Client: The target is an ABC transporter ATP-binding protein from Streptococcus, possibly just one domain of it: MRETFFQGNIGLISQHPFLFNDTIRYNLTFGQPFQDHELLEVLDRVGLIDEFQDILNVEIHNNGENISGGQRVRLELARFLLREKDILLADEVTSALDEKNSRLVRDLIFSLPITVLEIAHHIDEEERYDQILELRKG

The starting nanobody, numbered sequentially like the target, is: QVQLQESGGGLVQPGGSLRLSCAASGSVASIDNRGWYRQPPGKQREWVATIFSNGKTAYADSVKGRFAISRDNAKNTVYLQMNDLKPEDTAVYYCNAYTIFRESWGQGTQVTVSS

Predicted complex (target, then binder):
């Protein structure tokens, strides 16, 4: 668990999430009382429902060796969607992904009907963004 | 965007059966999963059943063994077969559909189980 995470209406996802060595269920819920159908519905929306057998009981191991970087980001997105936040902070979420997974994750994020703030060193498909703010060193 | 239209509700005696339909139109290729909810008189809306993109299904405990959700992809329609109906199944039944973008709802169809 990150020592600090955003409260209220803001959620955060990154390419290197801190995941508990626990089930996917726990990593979605953090122990909060969600019904199983809600978890499965959100996993279905991010395209994960068929990538694992018995997905809610799958255990995540140290370093997440049993899941790919693209799966980690989609799992974080599922965690975010489950909580119906209004604003998403996306911190370098595609920078370590291959082109296929990067496009998949970007397409999912651009499809969200909410405010998204993305932090990136490099931007592909600049035309898809509403605003781009370049931070400079003086 | 997706529009949903329920049909098949009505008045039925206890122990009877009804089949609800929910036809989808619009951007139907973007639908990931679909479900049924119901709102009993004076109560909050409650989940009944979901059919996922892979065809697997899930049911609320109160309807397991009596209700069956299914879909016909050629008609973009999901069904709820309701058997052995009880007075407590009386409710307005709503279908929904999730896309990656949003949740869409139908207008509801009334099911009344009364002797």
């Amino acid at each position: 668990m990150r020592e600090t995470f955003f409260q209220g209406n803001i959620g955060l996802i990154s390419q290197h999430p801190f995941l508990f060595n626990d089930t996917i269920r726990y990593n979605l819920t953090f122990g909060q009382p969600f019904q199983d159908h809600e978890l499965l519905e959100v996993l279905d929306r991010v395209g994960l429902i068929d990538e694992f057998q018995d997905i809610l009981n799958v255990e995540i191991h140290n370093n997440g060796e049993n899941i790919s970087g693209g799966q980690r980001v989609r799992l974080e997105l599922a965690r975010f969607l489950l909580r119906e936040k209004d604003i998403l902070l996306a911190d370098e979420v595609t920078s370590a992904l291959d082109e296929k997974n990067s496009r998949l994750v970007r397409d999912l994020i651009f499809s969200l009907p909410i405010t998204v703030l993305e932090i990136a060193h490099h931007i592909d498909e600049e035309e898809r963004y509403d605003q781009i703010l370049e931070l400079r060193k003086g | 965007q997706v529009q949903l239209q329920e049909s098949g509700g009505g008045l039925v005696q206890p122990g009877g059966s009804l089949r609800l339909s929910c036809a989808a139109s619009g951007s139907v290729a973007s639908i990931d999963n679909r479900g049924w909810y119901r709102q009993p008189p004076g109560k909050q809306r409650e989940w009944v059943a979901t059919i996922f993109s892979n065809g697997k299904t899930a049911y609320a405990d109160s309807v397991k063994g009596r209700f069956a959700i299914s879909r016909d992809n050629a008609k973009n329609t999901v069904y709820l077969q309701m058997n052995d109906l009880k007075p407590e199944d009386t409710a307005v039944y709503y279908c929904n559909a999730y896309t990656i973008f949003r949740e869409s709802w139908g207008q509801g169809t009334q099911v009344t189980v009364s002797s």

Consultant: All structures and binding effects discussed here are computed predictions, and none is a measurement.

Client: What happens with F to Y at position 52 and N to S at position 54, both in CDR2?

Consultant: The pair ranks worse, so the starting sequence remains the working design. Like F52, Y52 lies against the target's L40, E41, D44 and I49. S54 keeps the hydrogen bond to target D50 but loses the packing that N54 provides. Elsewhere, binder K56 gains a salt bridge to D50, while Y98 picks up packing against target E41 and T50 loses it. The added hydroxyl or the shorter serine could be responsible.

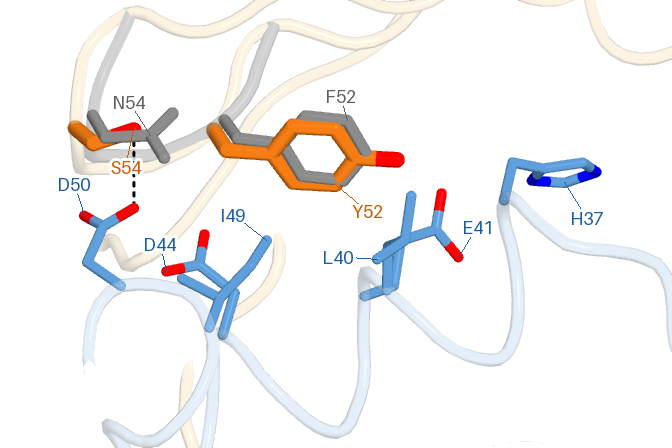
F to Y at position 52 and N to S at position 54 are shown near target L40, E41, D44, I49 and D50, with old side chains gray, new ones orange and target residues blue. Throughout, dashed lines are the polar contacts of just the one model drawn; only those that persist from model to model count as bonds in the text.

Client: What about F to R at position 52 alone?

Consultant: It underperforms badly in silico, and no reliable bound arrangement emerges. Arginine might seem suited to the target's acidic E41 and D44, but the phenyl ring also covers L40 and I49, which a flexible, charged side chain probably does poorly.

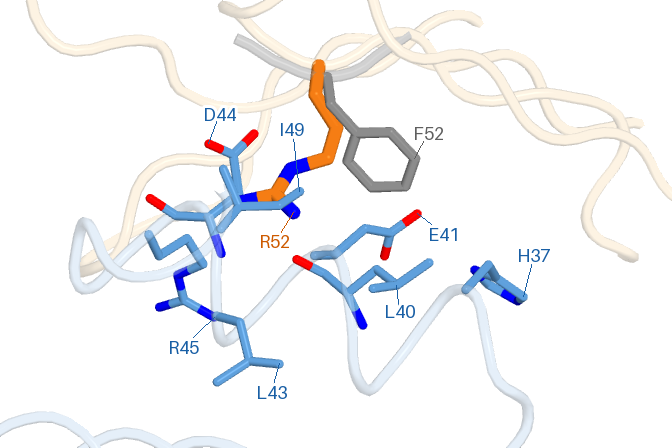
F to R at position 52 is overlaid on the earlier design's pose near target L40, E41, D44 and I49.

Client: And F to S at position 52, with T to D at position 99 in CDR3?

Consultant: That ranks far worse, with no dependable placement on the target. Serine is presumably too small to cover the surface under F52. Binder T99 only grazes target R45, and the effect of aspartate there cannot be separated out.

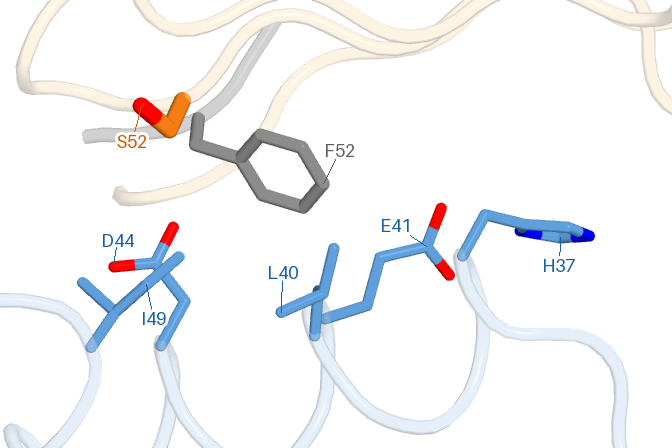
F to S at position 52 is superimposed on the earlier pose beside target L40, E41, D44 and I49.

Client: How do Y to W at position 98 and I to R at position 100 fare in CDR3?

Consultant: They outperform the start in silico and become the working design. W98 rests against target R45 as the tyrosine does, a common pairing of an aromatic ring with arginine. R100 gives up the isoleucine's packing on target L108 and only brushes R45 and S111, while binder N33 loses its packing on target D44. These contacts do not explain the gain.

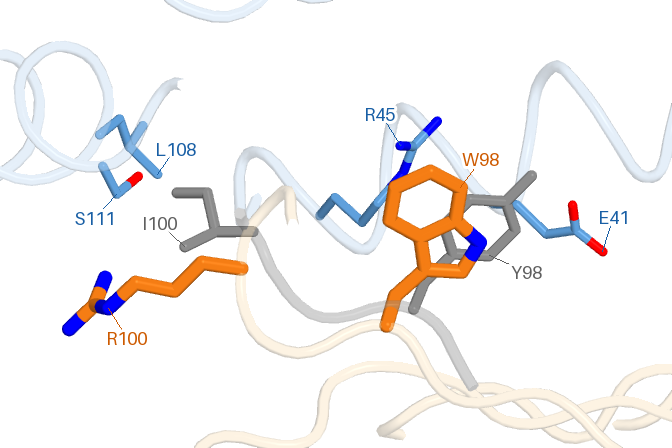
Y to W at position 98 and I to R at position 100 appear with target E41, R45, L108 and S111.

Client: Suppose we combine N to R at position 33, T to Y at position 50 and R to K at position 100?

Consultant: This trial ranks far below the working design, and its binding mode is uncertain. N33, in CDR1, hydrogen-bonds to target D44 and the backbone of E41, while T50, in CDR2, hydrogen-bonds to E41. Bulkier residues may crowd these short polar links, though the lightly engaged position 100 changes too.

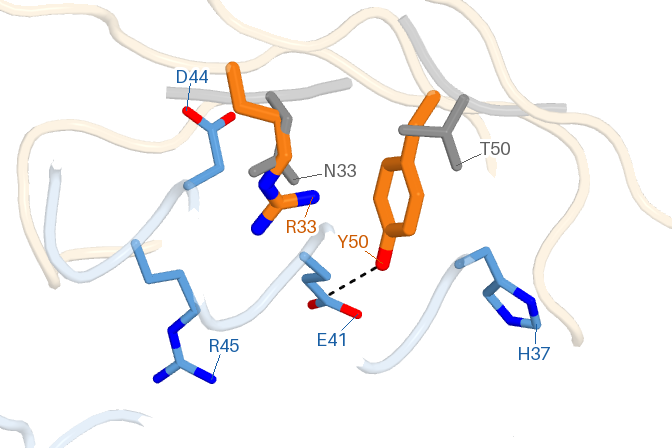
N to R at position 33 and T to Y at position 50 are drawn with target H37, E41, D44 and R45.

Client: What about T to N at position 50, F to I at position 52 and F to M at position 101?

Consultant: The ranking is about the same, so the working design stays. N50 loses the hydrogen bond to target E41, but binder W98 gains one. I52 reaches only target D44 and I49, and binder N54 lets go of D50. In CDR3, F101 sits among the target's R45, V46, L81, L108, S111, L112 and P113, and M101 keeps all but P113. That largely hydrophobic patch seems to accept a nonaromatic side chain, although gains and losses may be cancelling.

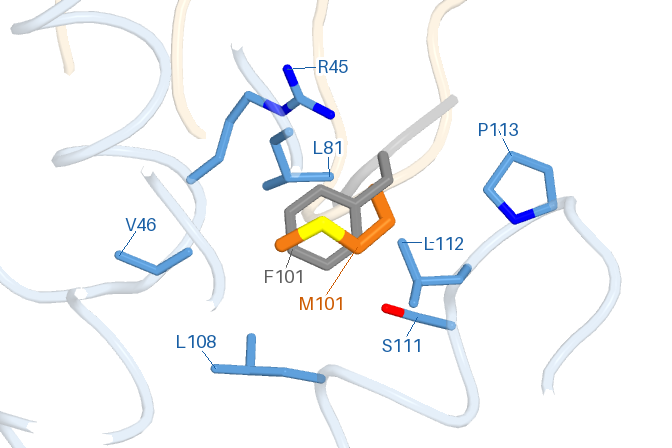
F to M at position 101 is shown among target R45, V46, L81, L108, S111, L112 and P113.

Client: And D to R at position 32 in CDR1, with A to L at position 58 in CDR2?

Consultant: They rank level with the working design and are not kept. R32 still leans on target R45, and adds a salt bridge to D44 and a hydrogen bond to its backbone. L58 reaches target H37, with which the alanine has no steady contact. Such additions may bring little because burying a charge costs favorable contact with water.

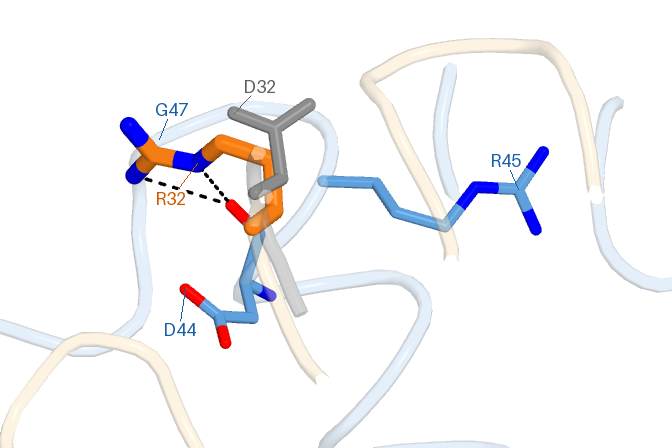
D to R at position 32 is pictured with target D44, R45 and G47.

Client: What follows from W to E at position 98, R to K at position 100 and R to F at position 102?

Consultant: The combination underperforms by a wide margin in silico. Position 98 trades a ring against target R45 for a negative charge near target E41, a likely repulsion. K100 packs against target L108 and makes a backbone hydrogen bond to R45, and F102 settles on P113. However, binder F101 loses L108, and N33 loses its bond to the E41 backbone.

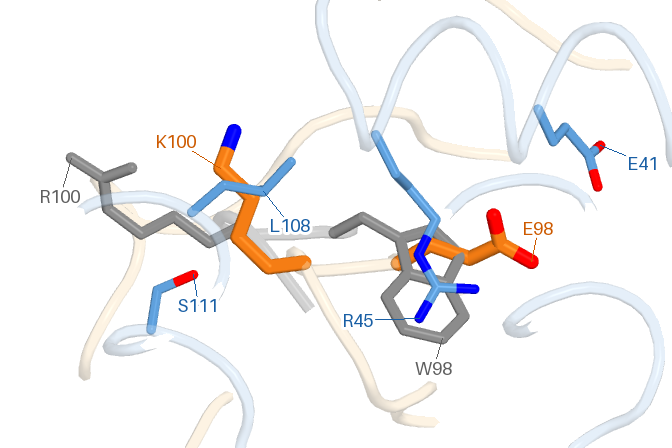
W to E at position 98 and R to K at position 100 are shown with target E41, R45, L108 and S111.

Client: How about N to D at position 33, W to Y at position 98 and F to L at position 101?

Consultant: This set ranks better and becomes the working design. D33 exchanges the asparagine's hydrogen bonds for packing and a salt bridge with target R45, despite lying near the acidic E41 and D44. Y98 keeps a ring on R45. L101 gives up target V46 and P113, retains R45, L81, L108 and L112, reaches L77 and forms a backbone hydrogen bond to S111. Both the charge pairing and the leucine's fit could contribute.

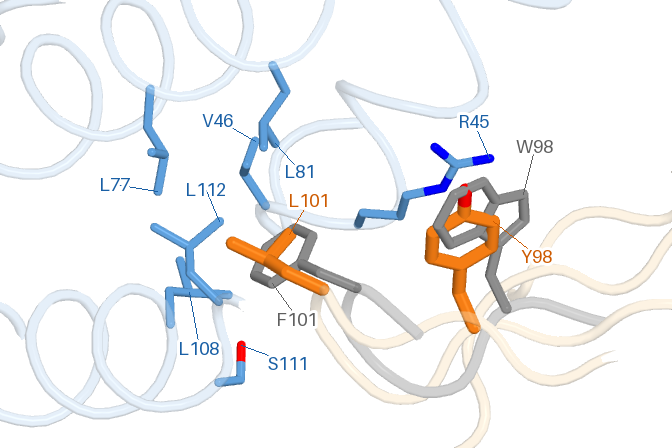
F to L at position 101 and W to Y at position 98 appear with target R45, L77, L81, L108, S111 and L112.

Client: What does F to L at position 52 do?

Consultant: It ranks far worse, leaving no trustworthy model of the complex. Leucine may cover target L40, E41, D44 and I49 less well than the flat ring. Isoleucine is tolerated in an earlier combination, though, so the preference may depend on shape and neighboring residues.

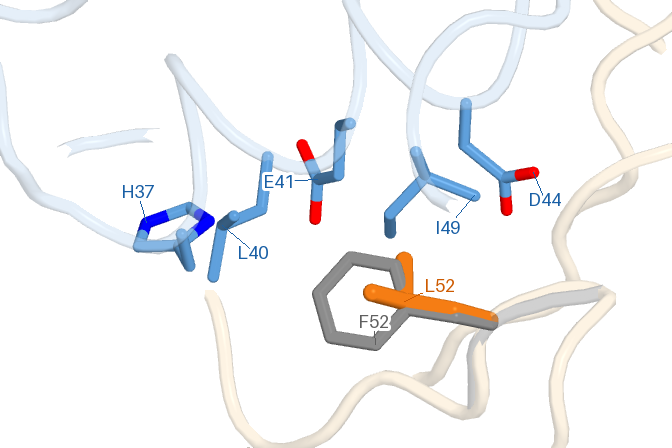
F to L at position 52 is laid onto the earlier pose near target L40, E41, D44 and I49.

Client: And R to L at position 100, with L to F at position 101?

Consultant: Together they underperform sharply in silico. L100 touches target S111, as R100 does. F101 contacts S111, L112 and P113, but lacks the leucine's backbone hydrogen bond and its packing with R45, L77, L81 and L108. Binder D33 also stops packing on R45. Phenylalanine reaches much of this patch in earlier designs, so its size alone is an unlikely explanation.

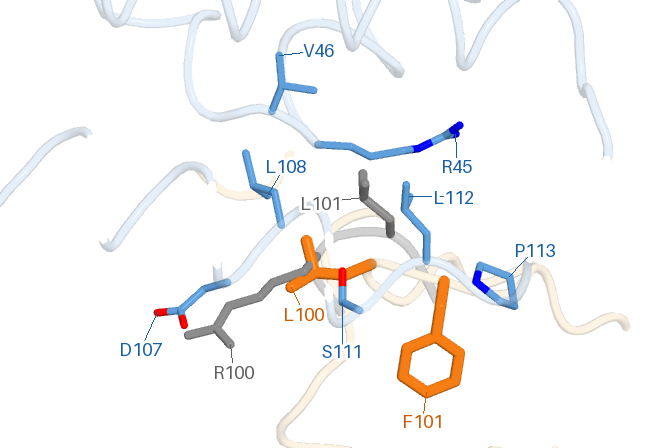
R to L at position 100 and L to F at position 101 are drawn with target R45, L108, S111, L112 and P113.

Client: What if we make R to F at position 100 and R to F at position 102?

Consultant: The result ranks far worse, and its docking is unresolved. R100 lies against target S111, and R102 skims S111, L112 and P113. These positions may favor polar side chains at the edge of the interface, but their light contacts do not account for such a drop.

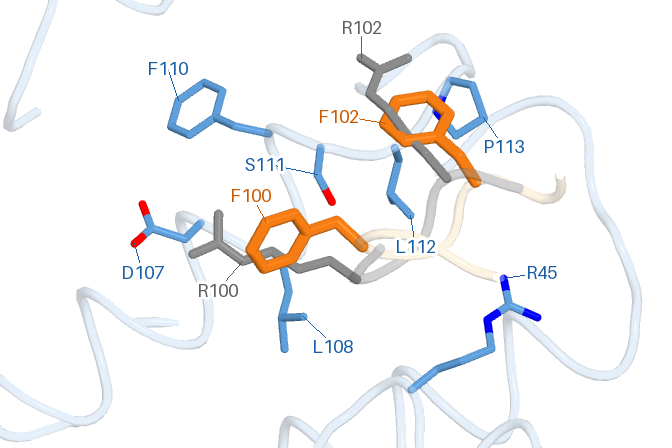
R to F at positions 100 and 102 is shown near target D107, L108, S111, L112 and P113.

Client: What about D to G at position 32?

Consultant: That mutation outperforms the working design in silico and is carried forward. D32 only grazes target D44 and R45, and glycine makes no lasting contact. Removing a negative charge near D44 or freeing the CDR1 backbone might help. Arginine here, in an earlier combination, also removes that charge without a gain, so the reason stays open.

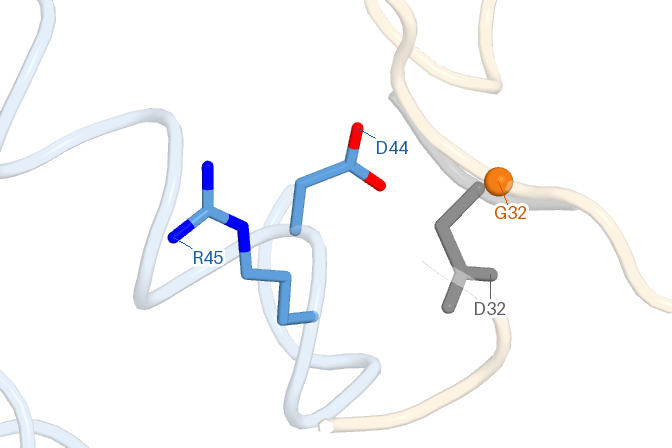
D to G at position 32 is pictured beside target D44 and R45.

Client: How do F to V at position 52 and A to N at position 58 compare?

Consultant: They rank far lower, without a convincing bound position. Valine probably leaves much of the surface around target L40 and I49 uncovered. Binder A58 has only a slight contact with target H37, but the asparagine's part is not isolated.

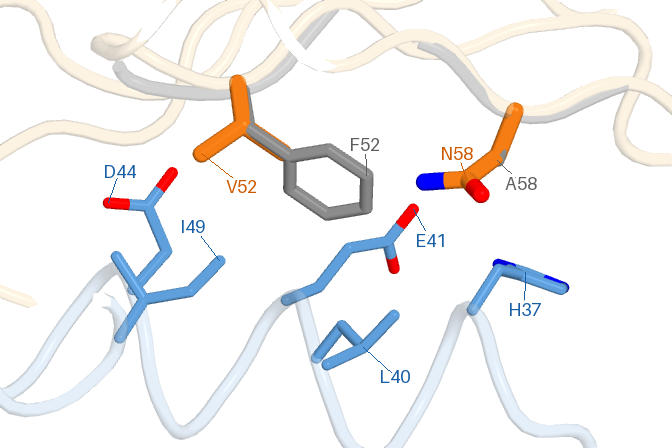
F to V at position 52 and A to N at position 58 are overlaid on the earlier pose near target H37, L40, E41, D44 and I49.

Client: And F to W at position 52, N to D at position 54 and Y to D at position 98?

Consultant: In silico, this variant underperforms heavily, and the complex cannot be placed with confidence. The ring at 52 grows, binder N54's hydrogen bond to target D50 risks becoming a repulsion, and Y98's packing and hydrogen bond with target R45 are put at stake. Any of these could matter.

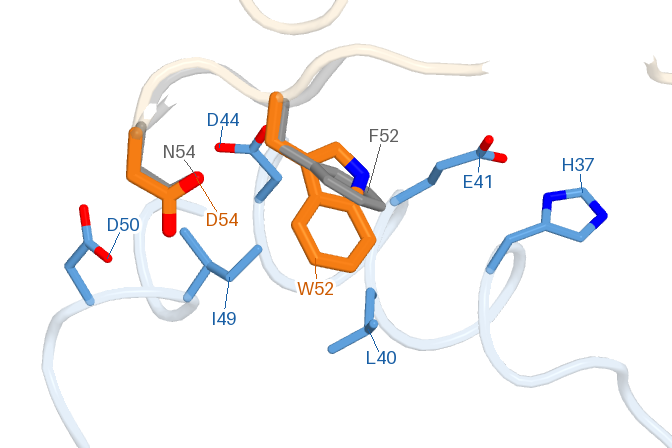
F to W at position 52 and N to D at position 54 are superimposed on the earlier pose near target L40, E41, D44, I49 and D50.

Client: What comes of Y to N at position 98 and L to T at position 101?

Consultant: These rank far worse. N98 leaves target R45 and just brushes E41, while T101 keeps only S111, abandoning the target's leucines. Binder D33 loses its salt bridge and packing with R45. R100 shifts from target D107 to L108 and gains a backbone hydrogen bond to R45, apparently too little to offset the small, polar replacements.

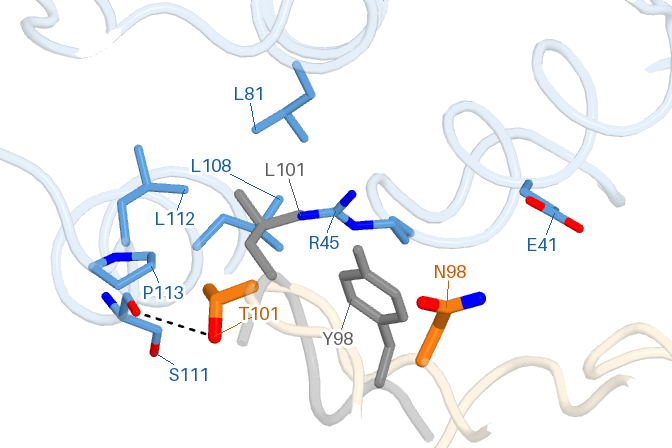
Y to N at position 98 and L to T at position 101 appear with target E41, R45, L81, L108, S111 and L112.

Client: What about F to W at position 52 by itself?

Consultant: It underperforms by a large margin in silico. W52 retains target L40, E41, D44 and I49 and adds H37, so the contacts alone do not explain the loss. The larger ring may fit awkwardly.

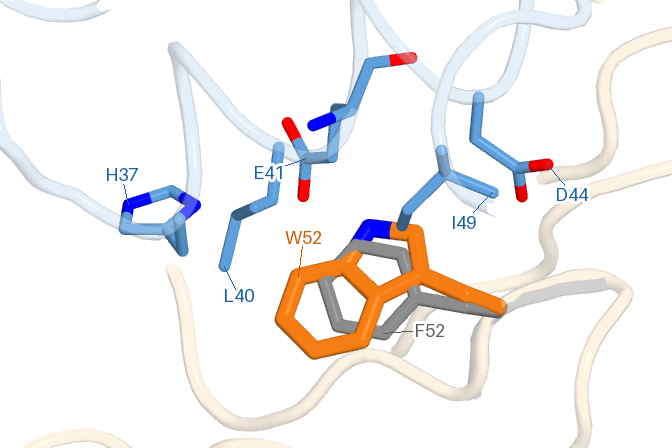
F to W at position 52 is shown with target H37, L40, E41, D44 and I49.

Client: And F to L at position 52, with R to I at position 100?

Consultant: The pair ranks far worse and yields no credible binding geometry. It removes the ring covering target L40 and I49, along with the arginine lying against target D107 and S111. Leucine at 52 already ranks far worse alone, so it may be enough to explain this.

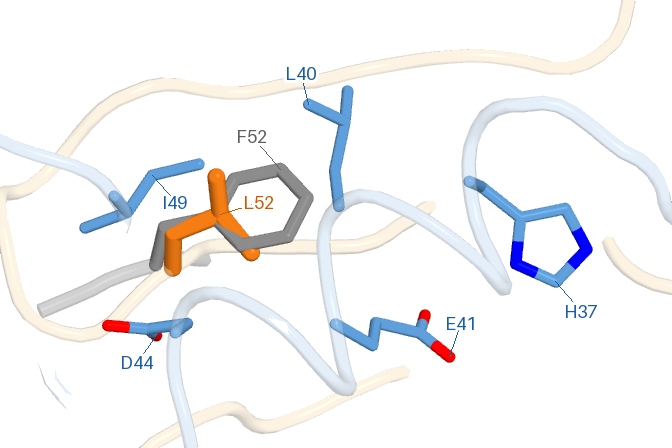
F to L at position 52 is drawn near target L40, E41, D44 and I49.

Client: Which design is best overall?

Consultant: The working design with D to G at position 32, N to D at position 33, I to R at position 100 and F to L at position 101. It ranks far better than the start, and its interface is predicted with confidence. Its sequence is: QVQLQESGGGLVQPGGSLRLSCAASGSVASIGDRGWYRQPPGKQREWVATIFSNGKTAYADSVKGRFAISRDNAKNTVYLQMNDLKPEDTAVYYCNAYTRLRESWGQGTQVTVSS

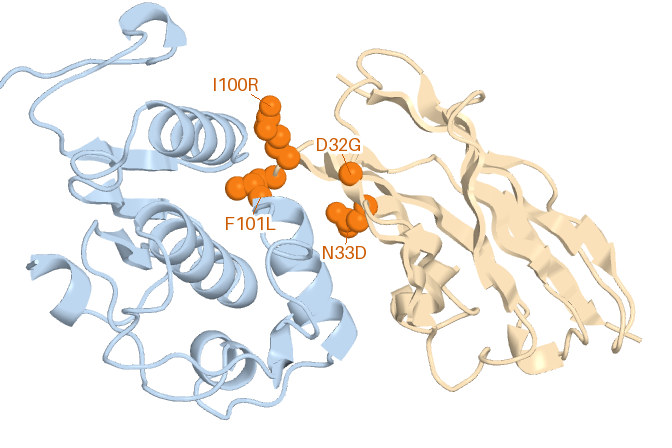
The final complex shows the target in pale blue and the binder in pale orange, with side chains that differ from the start as orange spheres.

Client: What does this target want from a binder?

Consultant: The predictions favor phenylalanine at binder position 52, covering target L40, E41, D44 and I49. Around it, small polar residues supply hydrogen bonds: T50 to target E41, S53 to D44 and N54 to D50. Framework W47 rests on target H37.

At target R45, they favor an aromatic residue at binder position 98 alongside a salt bridge from D33. The patch formed by target L77, L81, L108 and L112 suits a hydrophobic residue at binder position 101, with leucine in the best design. That design also has arginines at 100 and 102, by target D107, S111 and P113, and glycine at 32. Of the mutations retained, only the glycine has a benefit shown in isolation.

The predictions argue against replacing F52, since every substitution ranks lower except isoleucine in one combination. They also disfavor combinations with small polar or acidic residues at 98, threonine at 101, or hydrophobic replacements for R100. Extra contacts alone are no assurance of better predicted binding.